Side-chain changes in a nanobody against an FeS cluster biogenesis protein

The target was an FeS cluster biogenesis domain-containing protein from Bacillaceae, or possibly one domain of it.

Target sequence: MLSITDAAKTELQKRLNKSETKKFIRLQLRFSCWVKLKLTLDESIHPNDEEIIIDGLHFIIDKTQLHYFNNNQIDYVPDQTGFMEFVAEAV

Starting nanobody (VHH): QVQLVESGGGMVQPGGSLRLSCAASGFLFSNYFMSWVRRAPGKGPEWVSVITPTGDVTSYADSVEGRFTISRDNAKNTLYLQMNSLKPEDTALYYCARLTLTSSGFNAYWGQGTQVTVSS

Folding the sequences together gives this model.
């Protein structure tokens, strides 16, 4: 099951409130050089997406990647230099 | 406590093969992306390979693509790296790493490493 922290929820609502058209939070794993979490806002659901609603937030994840987010929690925390970033932590 | 213990390193001639193992404990191994990272003498860390929690997707640095194979056995909490066609430039301390993915990259928990030396 996917979850989010209060810190992540607050930041995501802030970003959604700044957009007129983007209502969905896309979670994606990118395998370009290395693997990383990509979290973006999107205005539409694609045919291969699964929608997950957590605390009123609408997440969309490609069905082929959905299992990577099982038993994960999305948090919003500072990195070593103090810049804020989203993390996906296994729980 | 989280532990990653690498083994299987050693000395080998160019063209040879080695298989590295990483025994994991203290966490739910099957939930984590895992990686091999190497550090050659006098150089910074170089990412070698990454594998998804279920093992269904793997990725490799260009320098090792086609020669190295990452795999995992979740029933045994063990990560592997099969290294074939070894070259002197593969000489390094090889670390097993547990990854936590972030939007800017990832955070890693490292083992102590196992030495691989390729020389004639």
């Amino acid at each position: 099951m996917l979850s989010i922290t209060d810190a992540a929820k607050t930041e995501l609502q802030k970003r959604l409130n700044k957009s007129e058209t983007k209502k969905f939070i896309r979670l994606q794993l990118r395998f370009s050089c290395w693997v990383k979490l990509k979290l973006t806002l999107d205005e539409s659901i694609h045919p291969n997406d699964e929608e997950i609603i957590i605390d009123g937030l609408h997440f969309i994840i490609d069905k082929t990647q959905l299992h990577y987010f099982n038993n994960n929690q999305i948090d919003y925390v500072p990195d070593q230099t103090g810049f804020m970033e989203f993390v996906a932590e296994a729980v | 406590q989280v532990q990653l213990v690498e083994s299987g390193g050693g000395m080998v001639q160019p063209g040879g093969s080695l298989r590295l193992s990483c025994a994991a404990s203290g966490f739910l191994f099957s939930n984590y992306f895992m990686s091999w990272v190497r550090r050659a003498p006098g150089k910074g860390p170089e990412w070698v390979s990454v594998i998804t929690p279920t093992g269904d997707v793997t990725s490799y640095a260009d320098s090792v693509e086609g020669r190295f194979t990452i795999s995992r056995d979740n029933a045994k909490n063990t990560l592997y790296l099969q290294m074939n066609s070894l070259k002197p430039e593969d000489t390094a301390l090889y670390y097993c790493a547990r990854l936590t993915l972030t939007s800017s990259g990832f955070n890693a928990y490292w083992g102590q490493g196992t030495q691989v030396t390729v020389s004639s």

The site spanned a hydrophobic patch (Leu29, Phe31, Trp34, Val35), a helix bearing His67 and Tyr68, and strand residues including Leu37 and Glu85 through Ala90. The starting nanobody covered the patch mainly with CDR1 and CDR2, met the helix with CDR2, and hydrogen-bonded its CDR3 backbone to the strands. Numbering is sequential along each chain, not an antibody scheme.

Every statement about binding here comes from a prediction, and the structures too were computed rather than measured. Each candidate was built on the best design so far, called the parent, and compared with it.

1. Val50→Ile/Asp56→Met/Thr102→Arg came out behind in the prediction. In the parent, Val50 lay against the target's Trp34 and Val35, Asp56 hydrogen-bonded to its His67 and Tyr68, and Thr102 bonded to its Glu85 and Leu37 backbone. The candidate could not be placed reliably, so its contacts offered no explanation.

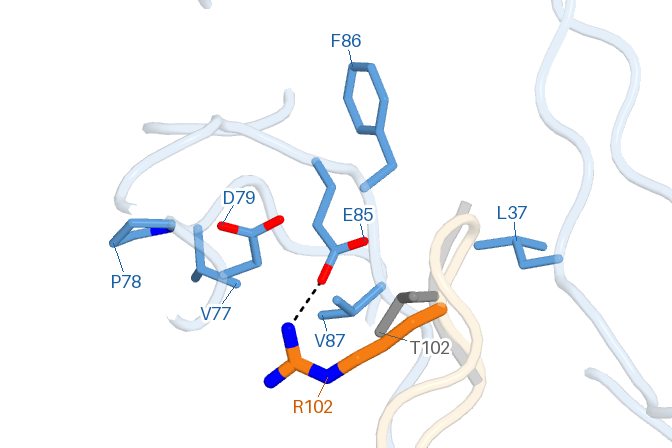
Thr102→Arg near the target's Leu37, Glu85 and Val87, with the old side chain gray, the new one orange and target residues blue. The close-ups each come from a single predicted structure, whose polar contacts are dashed; the text counts only contacts that most of the models share.

2. With Asp56→Ile alone, predicted binding was weaker. No dependable model of the complex emerged, but isoleucine's side chain cannot hydrogen-bond, so losing this CDR2 residue's links to the target's His67 and Tyr68 was a likely cause.

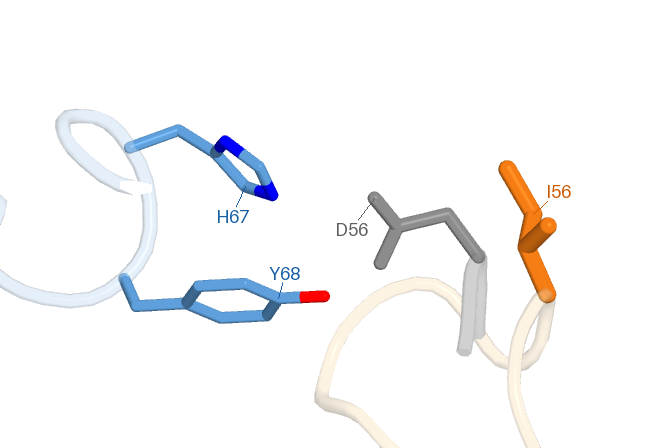
Asp56→Ile beside the target's His67 and Tyr68.

3. Ser35→Arg/Thr102→Tyr was expected to hurt. The parent's Ser35, in CDR1, only grazed the target's Trp34, while Thr102, in CDR3, rested against target residues Glu85 and Val87. Either larger replacement may have crowded the interface, though the modelled placement was too uncertain to tell.

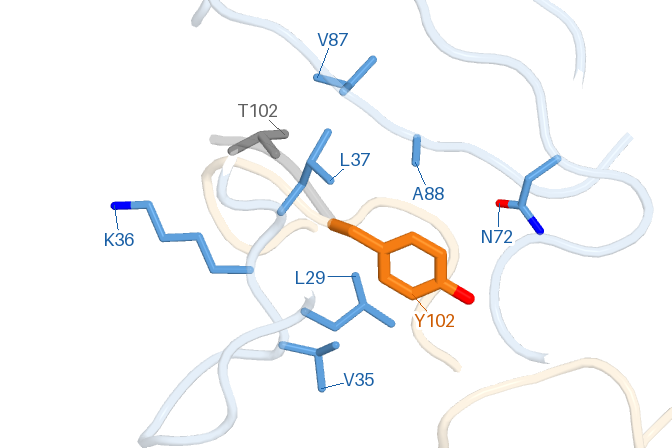
Thr102→Tyr with target residues including Leu37, Asn72 and Val87.

4. Asp56→Trp fell behind the parent in the prediction, and its position on the target was unresolved. A large aromatic ring might seem a natural partner for the target's His67 and Tyr68, but it apparently could not stand in for a compact hydrogen-bond acceptor.

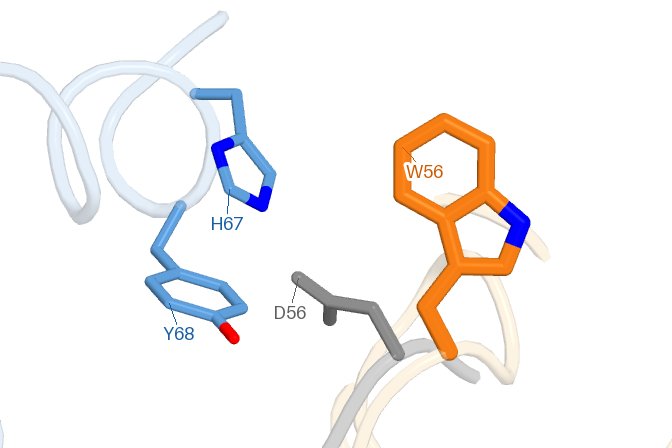
Asp56→Trp beside the target's His67 and Tyr68.

5. Asn107→Arg strengthened predicted binding and gave a new parent. The CDR3 asparagine had hardly reached the target's Glu85. Arginine formed a salt bridge with it and a hydrogen bond to the backbone of the target's Pro78. Its length and positive charge probably suited this acidic stretch of surface.

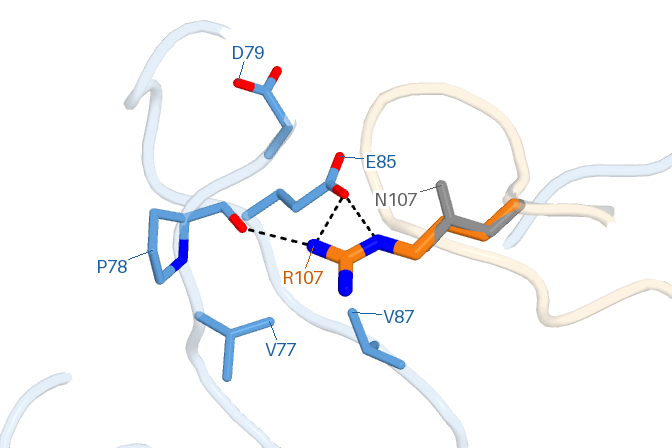
Asn107→Arg with the target's Pro78, Asp79 and Glu85.

6. For Phe33→Leu/Val57→Ile, predicted binding was weaker. Phe33 in CDR1 had nestled among the target's Leu29, Phe31 and Val35, whereas leucine made no lasting contact. Ile57 in CDR2 kept the target's Phe31 and added Tyr68, which suggested that the missing ring was the costlier change.

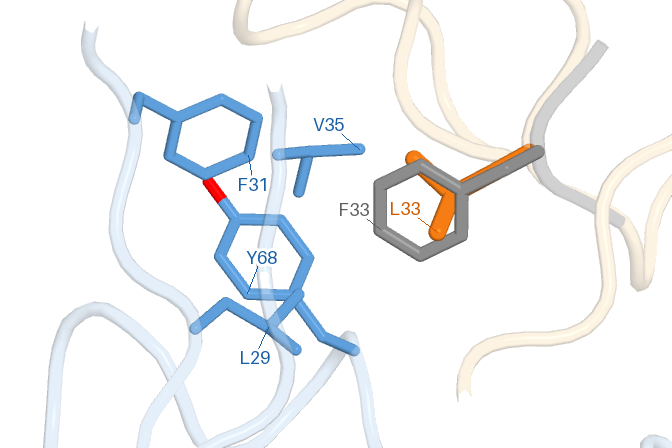
Phe33→Leu among the target's Leu29, Phe31, Val35 and Tyr68.

7. Leu28→Thr/Leu101→Ile/Ser103→Glu came out ahead in the prediction, and all three changes were carried forward. In CDR3, Ile101 extended its contact from the target's Val35 to Lys36 and Leu37, and Glu103 lay against Leu37 as well as Phe86. Their backbone bonds to the target's Ala88 and Phe86 survived. Thr28 in CDR1 gave up only a faint contact with the target's Val91. Elsewhere, the binder's Tyr32 gained a hydrogen bond to the target's Ala90 backbone, and its Ser104 backbone gained one to Glu85. A closer CDR3 fit was a plausible reason.

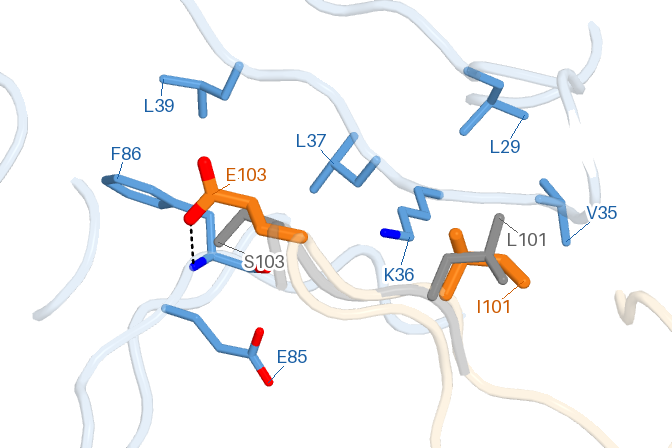
Leu101→Ile and Ser103→Glu with the target's Val35, Lys36, Leu37 and Phe86.

8. Glu103→Ser, a reversal of one of those changes, was expected to hurt. Serine retained the bonds to the target's Phe86 but no longer reached Leu37, and the binder's Asn31, Tyr32 and Ser104 lost hydrogen bonds. This isolated a contribution from Glu103, perhaps because its longer carbon chain could lie along the target's leucine.

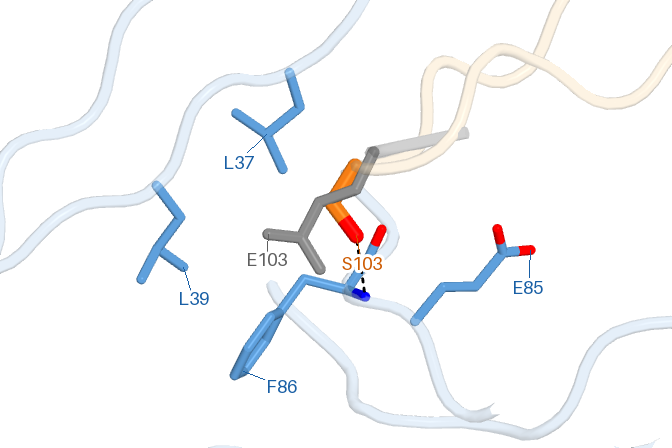
Glu103→Ser near the target's Leu37, Leu39 and Phe86.

9. The prediction put Pro53→Gly/Asp56→Pro/Phe106→Leu behind the parent. Pro53 had leaned on the target's Tyr68 and Asp56 had bonded to both helix residues, yet neither replacement stayed in touch with the target. Leu106 in CDR3 only skimmed the target's Trp34, where phenylalanine had sat firmly. With both helix and patch loosened, no single change could be blamed.

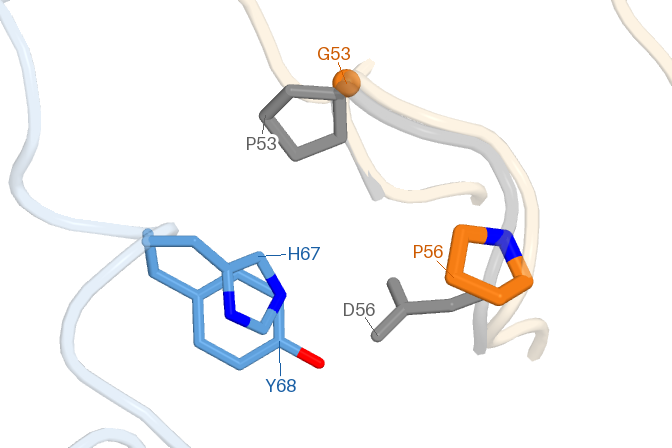
Asp56→Pro and Pro53→Gly beside the target's His67 and Tyr68.

10. Asp56→Ser weakened predicted binding. The hydrogen bonds to the target's His67 and Tyr68 gave way to a glancing contact with Tyr68. Being small and polar was apparently insufficient, since serine lacks both the reach and the charge of aspartate.

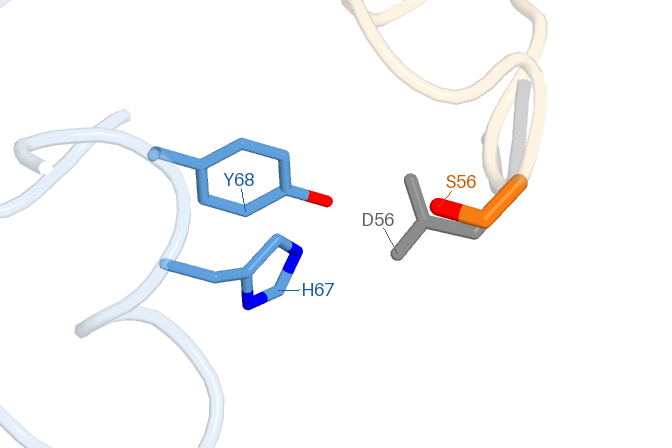
Asp56→Ser beside the target's His67 and Tyr68.

11. Ser35→Leu/Val57→Met/Thr100→His trailed the parent in the prediction. Leu35 found no stable partner, Met57 left the target's Phe31 and merely brushed Tyr68, and His100 in CDR3 kept a hydrogen bond to the target's Glu89 without threonine's close packing. The binder's Val50 and Thr52 also lost contacts with the hydrophobic patch, which gains at its Trp47 and Leu99 seemingly did not offset.

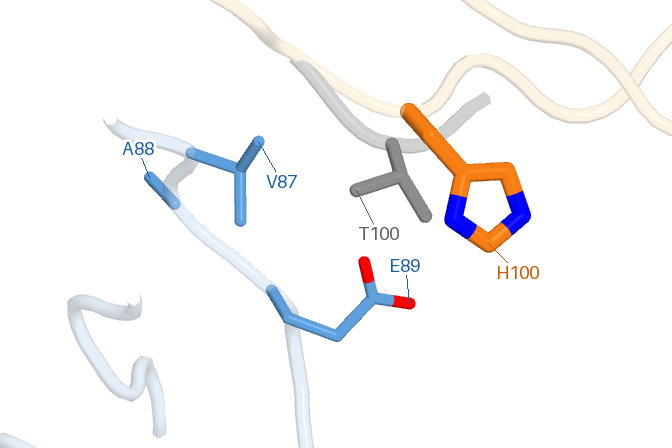
Thr100→His with the target's Val87, Ala88 and Glu89.

12. With Tyr32→Phe/Pro53→Asn, predicted binding was far stronger, and this candidate became the parent. Phe32 in CDR1 stayed against the target's Ala90 but lost tyrosine's bond to its backbone. Asn53 kept proline's contact with the target's Tyr68 and added a hydrogen bond to the His67 backbone, something proline cannot donate. The binder's Asn31 also engaged the target's Asn71, and Asp56 settled against His67. A better grip on the helix could explain the gain, although neither change was tried alone.

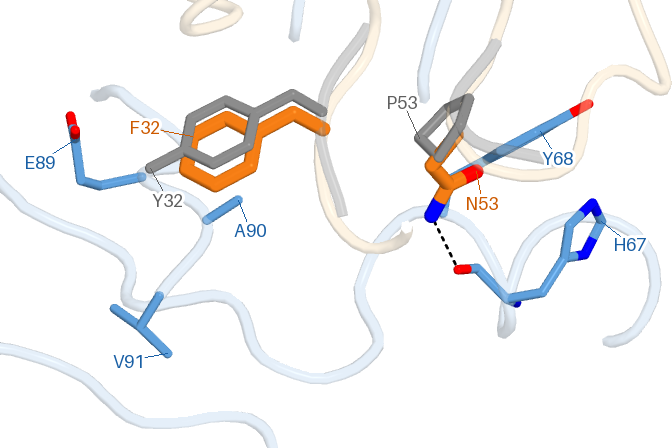
Tyr32→Phe and Pro53→Asn with the target's His67, Tyr68 and Ala90.

13. Phe32→Ser/Thr54→Gly/Thr102→Gly left predicted binding about level, so the parent stayed. Ser32 scarcely met the target's Ala90, and Gly54 let go of His67. Gly102 lost threonine's packing against the target's Glu85 and Val87 but preserved the backbone bond to Leu37. These side chains may have mattered little, or new contacts from the binder's Arg98 and Thr100 may have compensated.

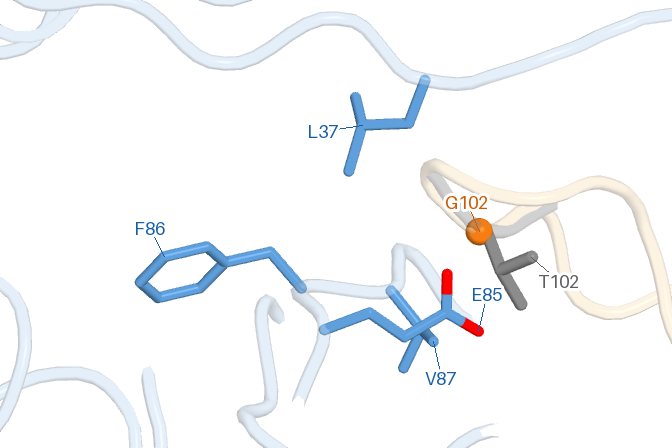
Thr102→Gly near the target's Leu37, Glu85 and Val87.

14. Asp56→Tyr/Ser59→Met was expected to hurt. Met59 in CDR2 reached the target's Phe31 in addition to Trp34, but Tyr56 held neither helix residue, and the binder's Asn53 slipped off the target's Tyr68. The extra hydrophobic contact probably could not repay the loss at the helix.

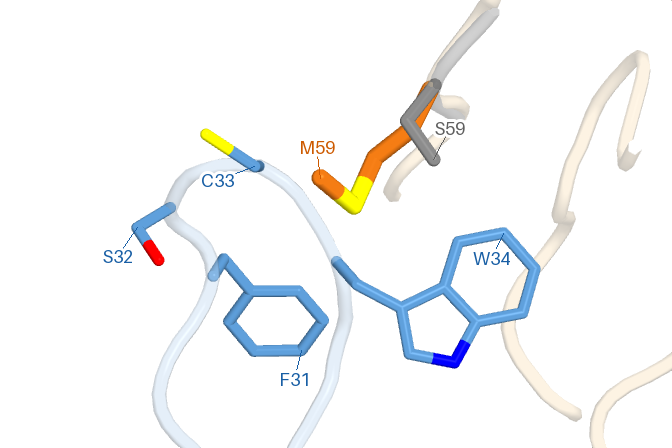
Ser59→Met alongside target residues Phe31 through Trp34.

15. Predicted binding dropped with Thr52→Ser/Val57→Ala/Ile101→Leu. In CDR2, Ser52 kept the target's Tyr68 but lost Phe31, which Ala57 still touched. Leu101 traded the target's Lys36 and Leu37 for Leu29, and the binder's Glu103 also came away from Leu37. That fitted a preference for isoleucine at 101 without separating it from the CDR2 changes.

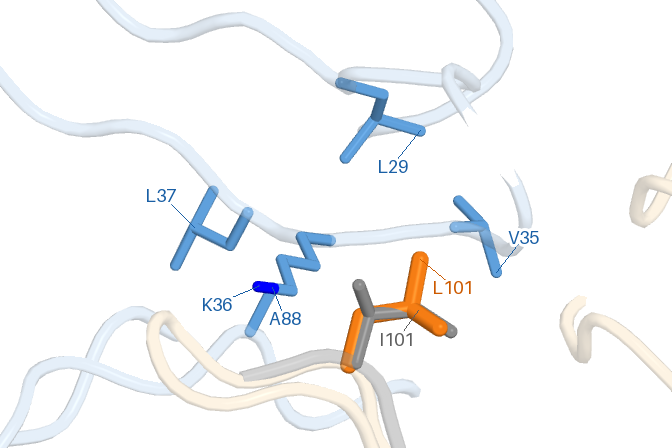
Ile101→Leu among the target's Leu29, Val35, Lys36 and Leu37.

16. Asn31→Val/Asp56→Arg came out far behind in the prediction. In CDR1, valine exchanged hydrogen bonds to the target's Asn71 and Val91 backbone for a nonpolar contact with Ala90. Arg56 had no persistent partner, and the binder's Asn53 and Thr54 lost their hold on the helix too. Stripping polar anchors from both loops may account for the size of the drop.

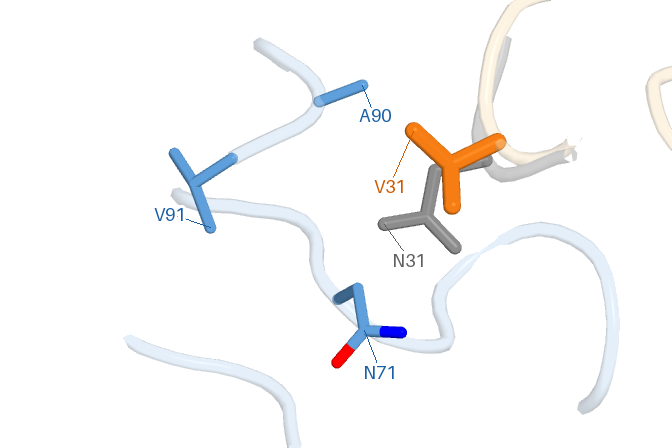
Asn31→Val with the target's Asn71, Ala90 and Val91.

17. Glu103→Tyr made predicted binding much weaker. The hydrogen bonds to the target's Phe86 backbone disappeared, leaving only light contact with Lys36, Leu37, Glu85 and Phe86. Binder contacts with the target's His67 and Trp34 were lost as well, so the bulky ring may have pushed CDR3 off the strand and shifted the whole nanobody.

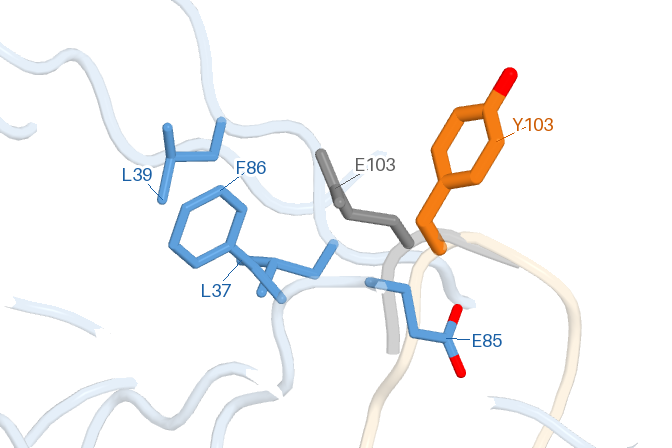
Glu103→Tyr near the target's Leu37, Glu85 and Phe86.

The best design overall was candidate 12, which carried Leu28→Thr/Tyr32→Phe/Pro53→Asn/Leu101→Ile/Ser103→Glu/Asn107→Arg. Its interface was modelled with confidence, and its predicted binding was far stronger than that of the starting nanobody.

Its sequence: QVQLVESGGGMVQPGGSLRLSCAASGFTFSNFFMSWVRRAPGKGPEWVSVITNTGDVTSYADSVEGRFTISRDNAKNTLYLQMNSLKPEDTALYYCARLTITESGFRAYWGQGTQVTVSS

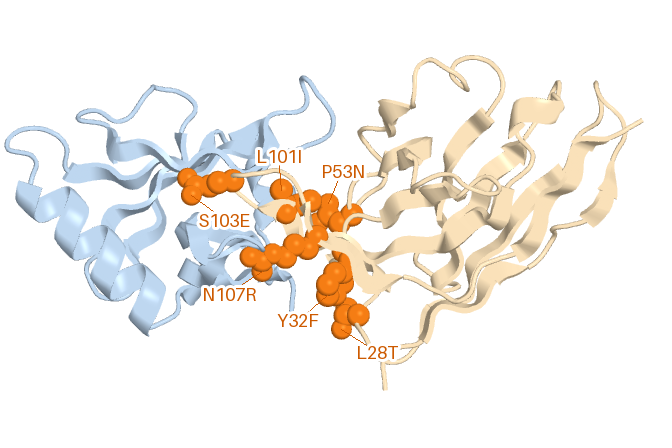
The whole final complex, with the target pale blue, the binder pale orange and side chains that differ from the start as orange spheres.

At the target's His67 and Tyr68, the predictions favored short hydrogen-bonding side chains, above all aspartate at binder position 56. Every candidate that replaced it fell behind, including single changes to isoleucine, tryptophan and serine. Asn53 added a bond to the same helix and was favored together with Phe32, while Asn31 linked CDR1 to the target's Asn71 and Val91.

Along the strands, they favored a CDR3 whose backbone at 101 to 103 paired with the target's Ala88, Leu37 and Phe86. Glutamate at 103 was preferred to serine and much preferred to tyrosine, and a long, positive arginine at 107 suited the target's Glu85. Over the hydrophobic patch, the favored design had aromatic Phe33, Trp47 and Phe106 and branched Ile101, though Trp47 was never varied and the others changed only in combination. The things to avoid, by these predictions, were replacing Asp56, shrinking the rings over the patch, and putting a bulky ring at 103 or, less certainly, a large side chain at 102.